# Substitutions at the interface between a minibinder and a ubiquitin-like protein

The surface covered by the binder lay mainly across the strands and adjoining loops of a ubiquitin-like protein from flowering plants (Mesangiospermae). It comprised a basic patch, a central lysine beside an exposed tryptophan, and a partly acidic rim. The binder, a 93-residue miniprotein, met it chiefly with its own strands. All structures and outcomes were computed, not measured, with each effect judged by comparing predicted interfaces.

Target sequence: MIEVVLNDRLGKKVWVKCNDDDLKKLAAAQTGTRADKIRIQKWYTVYKDHITLRDYEIHDGMGLDLYYN

Starting binder: PRLRLVRVRVDRFPESIEIRVMARPARGSDGAVPMDGDFDLRRRTLTVEIGGPMPPGRPRPRWRLVTIPVPFDPSPADLVRLMLDAARRVLAQ

Structure prediction before any mutation:
């Protein structure tokens, strides 16, 4: 169980507690948006569905950017 | 290691100051160093995430997190300097 911070780059932060590959699904639920309508990214890395937090090396407290398509 | 600023962006919000820094080591063979800073105005702490240089063999930079208490009212330039100092320490390890 880790906590990540989703930053919309507009001053809003959403804290998401997640175990593994649920991040985008949980982010969608918390924002009231479909998962296919959001993009999670950090600088030049776009975080895809179905790849684990471990494979992406996402650590506790890590900030990620949240965009809406 | 010496770092040269390439780009700085500062965004101010009611509860935080967000800073993005791109720097390059003085020796050009090392990759760029992206950094995310977030200064919490209430807690007066600067959280810095430092991406390791992006060598061709890794698909993503390795991110390291450093939290710095700031017991004064920092300017944006102060925050950038603190971020660069943190990056130098992390990269020297």
């Amino acid at each position: 169980m880790i906590e990540v911070v989703l930053n919309d780059r507009l001053g809003k932060k959403v804290w998401v507690k997640c175990n593994d590959d649920d991040l985008k699904k949980l982010a969608a639920a918390q924002t009231g948006t479909r998962a296919d309508k959001i993009r999670i990214q950090k600088w030049y890395t776009v975080y895809k569905d179905h790849i684990t937090l471990r494979d992406y090396e996402i650590h506790d407290g890590m900030g990620l950017d949240l965009y809406y398509n | 290691p010496r770092l040269r600023l390439v780009r700085v962006r500062v965004d101010r919000f009611p509860e935080s100051i967000e800073i993005r820094v791109m720097a390059r080591p003085a020796r050009g063979s090392d990759g760029a160093v992206p950094m995310d800073g977030d200064f919490d105005l209430r807690r007066r702490t600067l959280t810095v995430e430092i991406g390791g240089p992006m060598p061709p063999g890794r698909p993503r930079p390795r991110w390291r997190l450093v939290t710095i208490p700031v017991p004064f009212d920092p300017s944006p330039a102060d925050l950038v300097r603190l971020m660069l100092d943190a990056a130098r320490r992390v990269l020297a390890q």

## The basic patch and the central site

With Glu18→Leu/Leu65→Met, the modelled interface improved over the start. Binder Glu18, on strand 2, had formed a hydrogen bond to target Asn7 and salt bridges with Arg9 and Lys13, whereas leucine packed against Asn7 and Arg9. On strand 5, Met65 kept the contact with target Gly61 and also reached His59. Packing may have been worth more than exposed salt bridges, although neither substitution was isolated. Both entered the running best.

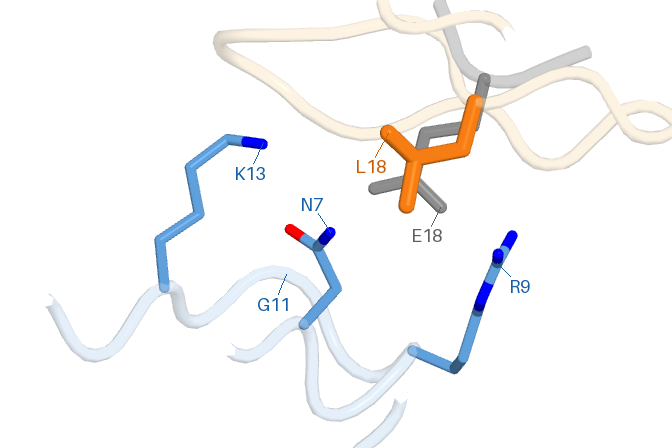
Glu18→Leu beside target Asn7, Arg9 and Lys13, with the old side chain gray, the new one orange and target residues blue. Only one of the repeated predictions is pictured each time, with dashes for its possible hydrogen bonds; a bond that most other predictions lack is treated as absent in the text.

Pro34→Tyr/Asp36→Thr/Glu49→His/Met65→Gln ranked far lower than the running best and could not be placed reliably on the target. Previously, binder Pro34 and Asp36 on strand 3 had contacted target Trp43, while Asp36 and Glu49 (strand 4) had both paired with target Lys42. Removing both acids was a plausible cause.

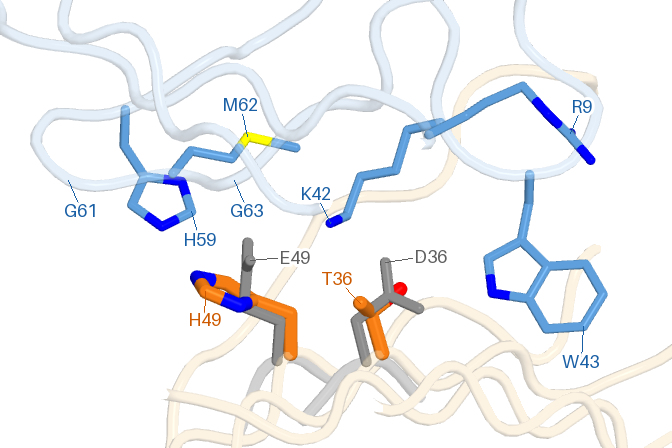
Glu49→His and Asp36→Thr near target Lys42, Trp43 and Met62.

Pro34→Ala/Asp36→Asn/Glu49→Lys/Arg62→Ile was a much poorer predicted binder, with an uncertain binding mode. It removed the same acids, introduced a positive charge that target Lys42 might repel, and gave up the salt bridge from binder loop residue Arg62 to target Glu57.

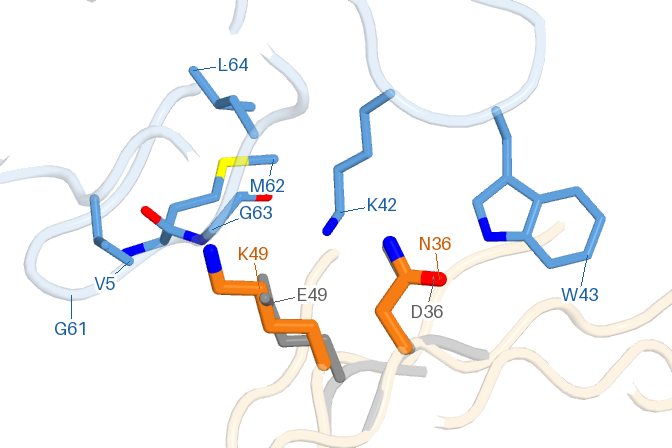
Glu49→Lys and Asp36→Asn, superimposed on the earlier pose, near target Lys42 and Trp43.

Predicted affinity decreased sharply with Phe13→Leu/Pro34→Val. On binder strand 1, Phe13 had rested against target Arg9, Leu10 and Gly11, but leucine reached only Gly11. Val34 still met target Trp43. Either reduced packing or the loss of proline's backbone constraint could have contributed.

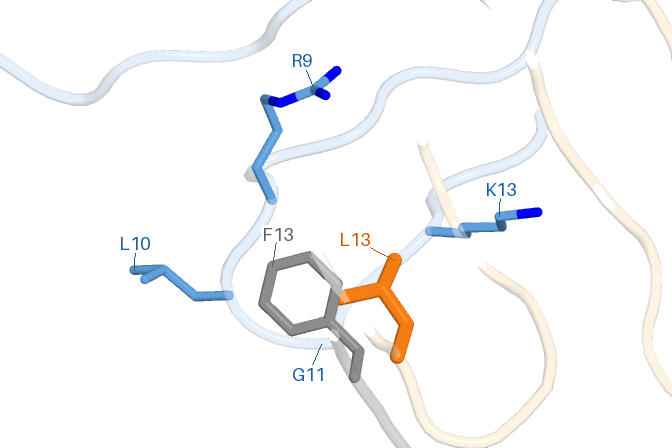
Phe13→Leu beside target Arg9, Leu10 and Gly11.

After Arg20→Phe/Asp36→Trp, the modelled interface deteriorated severely, and no dependable arrangement emerged. Binder Arg20, on strand 2, had lain against target Trp43 and paired with Asp65, despite the nearby positive charge of Arg9. The aromatic replacements could preserve neither that salt bridge nor the one to target Lys42, and may have crowded the site.

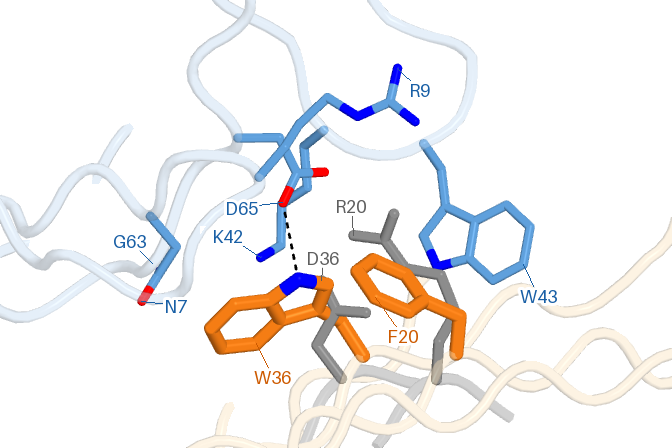
Asp36→Trp and Arg20→Phe near target Lys42, Trp43 and Asp65.

## The rim and the central strands

Glu49→Gln/Arg58→His left the ranking essentially unchanged and was not retained. Gln49 replaced the salt bridge to target Lys42 with a hydrogen bond, while preserving contact with Met62 and the bond to the Gly63 backbone. Binder loop position 58 lost its pairing with target Glu57, and binder Trp63 gained a backbone hydrogen bond to target His59. Hydrogen bonding at position 49 therefore seemed sufficient without the charge.

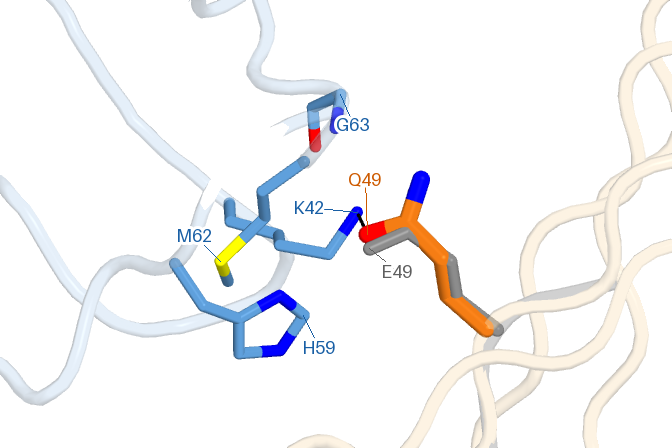
Glu49→Gln beside target Lys42, Met62 and Gly63.

Val8→Ala/Trp63→His ranked far lower, and its position on the target was unresolved. Binder Val8 had made no consistent contact, whereas Trp63, on strand 5, had packed against target Lys42, Trp43 and Met62. The smaller, more polar histidine probably covered that surface poorly, although Ala8 might also have disturbed the fold.

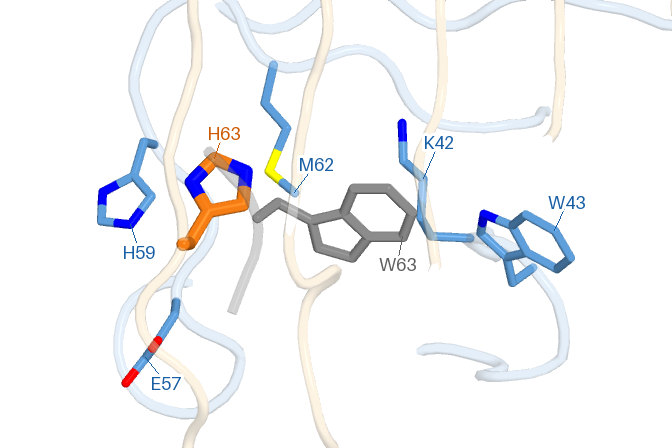
Trp63→His near target Lys42, Trp43 and Met62.

## Around target Arg9 and Lys13

Asp11→His/Ser16→Val/Leu18→Glu/Pro34→Leu was a poorer predicted binder. Binder position 11, on strand 1, lost its salt bridge with target Arg9, and Glu18 only grazed target Asn7 where leucine had packed. Val16, like serine, hardly reached target Lys13, while Leu34 contacted both Trp43 and Tyr44 of the target. Losses around Arg9 may have outweighed that added contact.

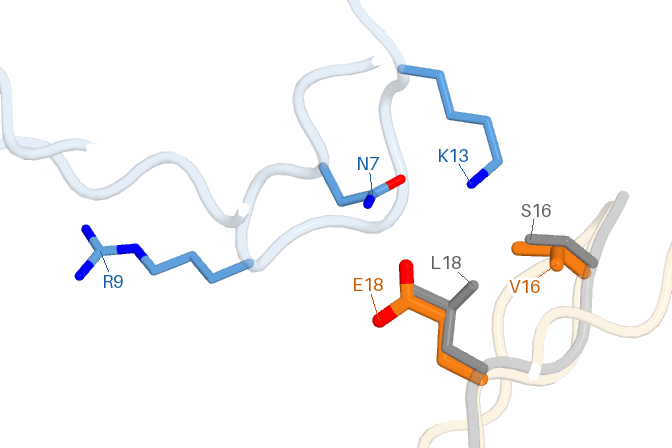
Leu18→Glu and Ser16→Val beside target Asn7, Arg9 and Lys13.

Phe13→Asp/Leu18→Glu produced a large decrease in predicted affinity. Glu18 recovered its original polar contacts, and binder Ser16 bonded to target Lys13. However, Asp13 gave up the phenylalanine packing for a marginal approach to that lysine, and binder Asp11 lost target Arg9. The clustered acids may have competed for the same basic partners.

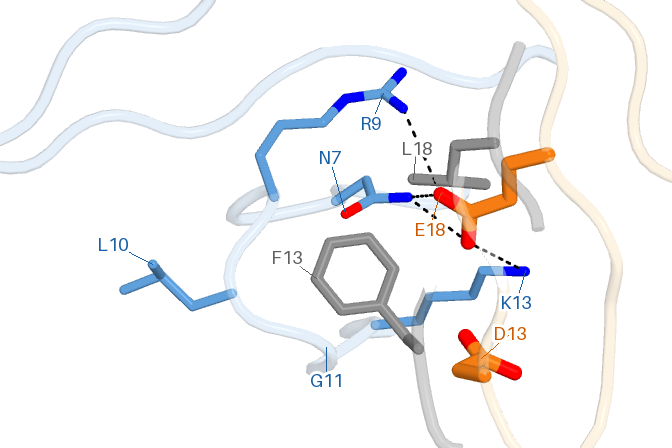
Leu18→Glu and Phe13→Asp near target Asn7, Arg9, Gly11 and Lys13.

The modelled interface deteriorated greatly with Phe13→Leu/Asp36→Glu/Trp63→Phe/Pro71→Asp, which yielded no trustworthy pose. Binder loop residue Pro71 had lacked a stable target contact. A longer acid at 36 or smaller side chains at 13 and 63 might have spoiled the fit despite their similar chemistry, but the effects could not be separated.

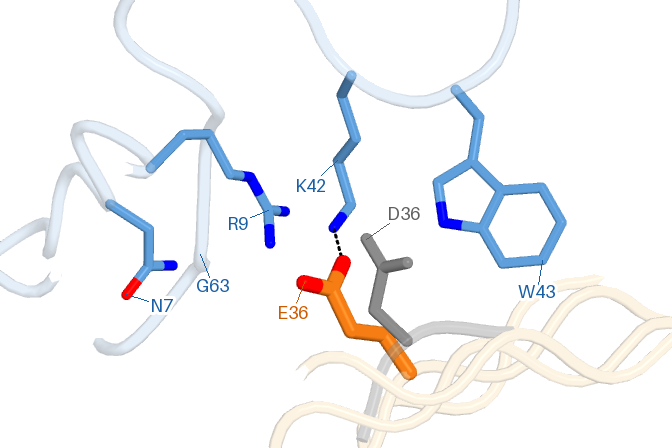
Asp36→Glu near target Lys42 and Trp43.

## Around target Lys42, Trp43 and Tyr44

Ala32→Ile/Gly52→Ser ranked higher and became the running best. Neither binder loop position had consistently touched the target. Ile32 now brushed target Trp43 and Tyr44, while Ser52 remained without a partner, so the contacts did little to explain the gain.

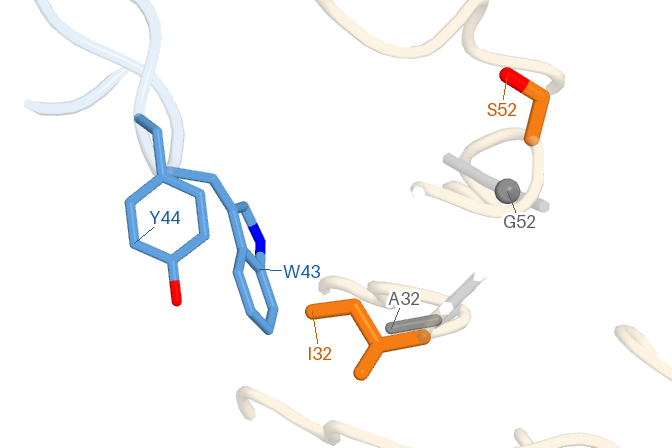
Ala32→Ile and Gly52→Ser with target Trp43 and Tyr44.

Met35→Trp/Glu49→Ala was a far poorer predicted binder. Position 35, on binder strand 3, only skimmed target Trp43 with either side chain. Ala49 lost the salt bridge to target Lys42, the packing against Met62 and the bond to Gly63. This seemed the likelier cause, even though binder Met65 gained contact with target Met62.

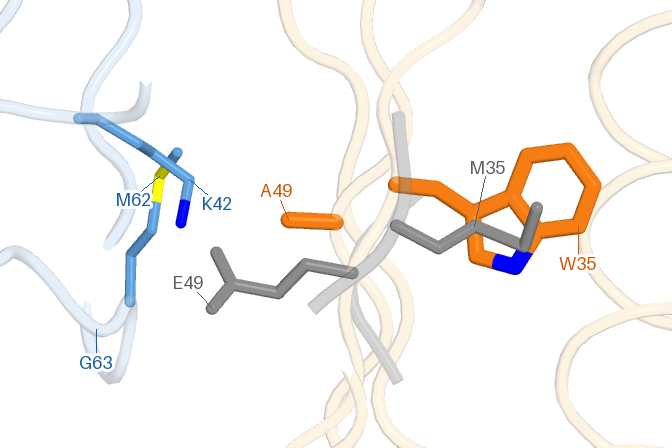
Glu49→Ala and Met35→Trp with target Lys42, Met62 and Gly63.

With Leu18→Gln/Asp36→Ile, predicted affinity decreased. Gln18 retained only a faint contact with target Asn7. Ile36 packed against target Lys42 and Trp43 but could not supply aspartate's salt bridge or hydrogen bond. Either reversal of polarity could have been unfavorable.

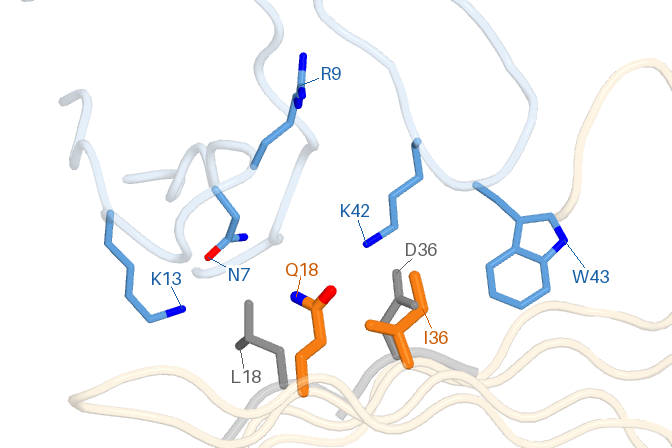
Asp36→Ile and Leu18→Gln near target Asn7, Arg9, Lys42 and Trp43.

Glu49→Ile/Arg62→Asn ranked much lower and had no well-defined placement. Isoleucine's side chain could not bond to target Lys42 or Gly63, and asparagine lacked the charge to pair with target Glu57, so two polar anchors were probably weakened together.

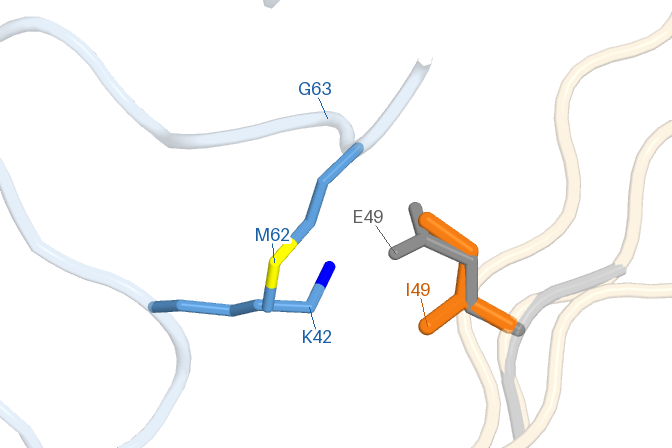
Glu49→Ile, superimposed on the earlier pose, beside target Lys42, Met62 and Gly63.

## The target loops at Gly11 and Trp43

The modelled interface improved with Phe13→Asp/Ile50→Val/Pro53→Ile/Thr67→Arg, and all four substitutions were carried forward. Asp13 lost the packing against target Arg9 and Leu10, but kept Gly11 and formed a salt bridge with Lys13, which also bonded to binder Ser16. Binder positions 50 and 53 still made no lasting contact, and Arg67 only grazed target Gly61. Asp13 had earlier fared badly alongside Glu18, so retaining Leu18 may have left target Lys13 available to it, although other differences could also have mattered.

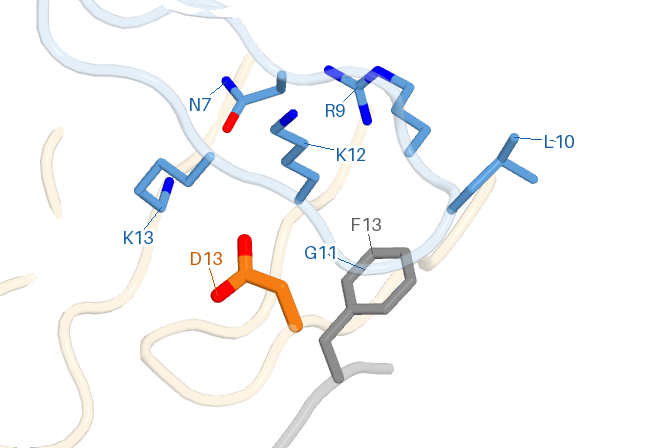
Phe13→Asp beside target Arg9, Gly11 and Lys13.

Pro34→Arg/Arg62→Gln lowered predicted affinity steeply and left the binder's orientation uncertain. It replaced a compact partner of target Trp43 with a long, charged side chain and removed a salt bridge to target Glu57. Either change could have accounted for the result.

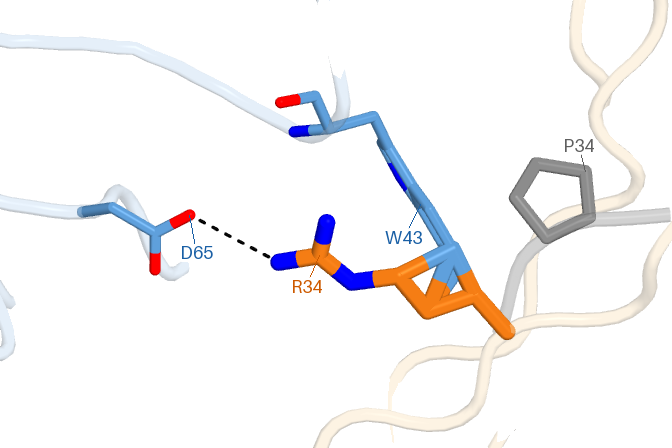
Pro34→Arg near target Trp43 and Asp65.

## The interface as a whole

The best design combined Phe13→Asp/Glu18→Leu/Ala32→Ile/Ile50→Val/Gly52→Ser/Pro53→Ile/Leu65→Met/Thr67→Arg. It ranked far higher than the start, and its interface was predicted with confidence.

Final binder: PRLRLVRVRVDRDPESILIRVMARPARGSDGIVPMDGDFDLRRRTLTVEVGSIMPPGRPRPRWRMVRIPVPFDPSPADLVRLMLDAARRVLAQ

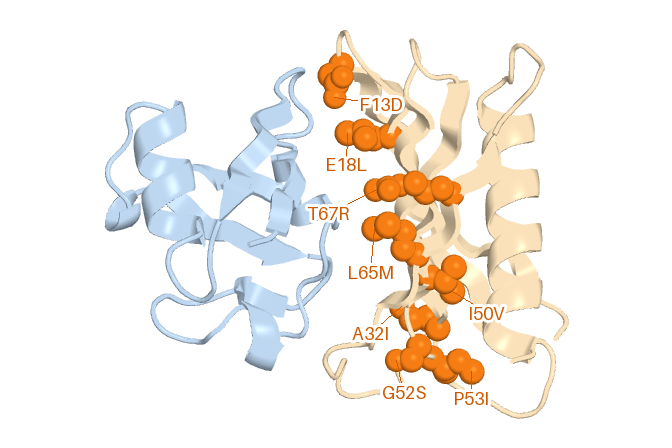
The final complex, with the target pale blue, the binder pale orange and side chains differing from the start as orange spheres.

The predictions favored a binder that surrounded target Lys42 and Trp43 with both polar bonds and packing. This meant a short acid at binder position 36, glutamate or glutamine at 49, tryptophan at 63 and proline at 34, with arginines at 20 and 62 facing target Asp65 and Glu57. At the basic patch, they favored leucine at binder position 18 and an acid at 11, with either phenylalanine at 13 or, alongside Leu18, aspartate.

They disfavored designs that stripped target Lys42 of its polar partners, shrank binder Trp63, replaced binder Pro34 or Arg62, or placed acids at both 13 and 18. Because every design carried several substitutions, these preferences remained inferences from combinations.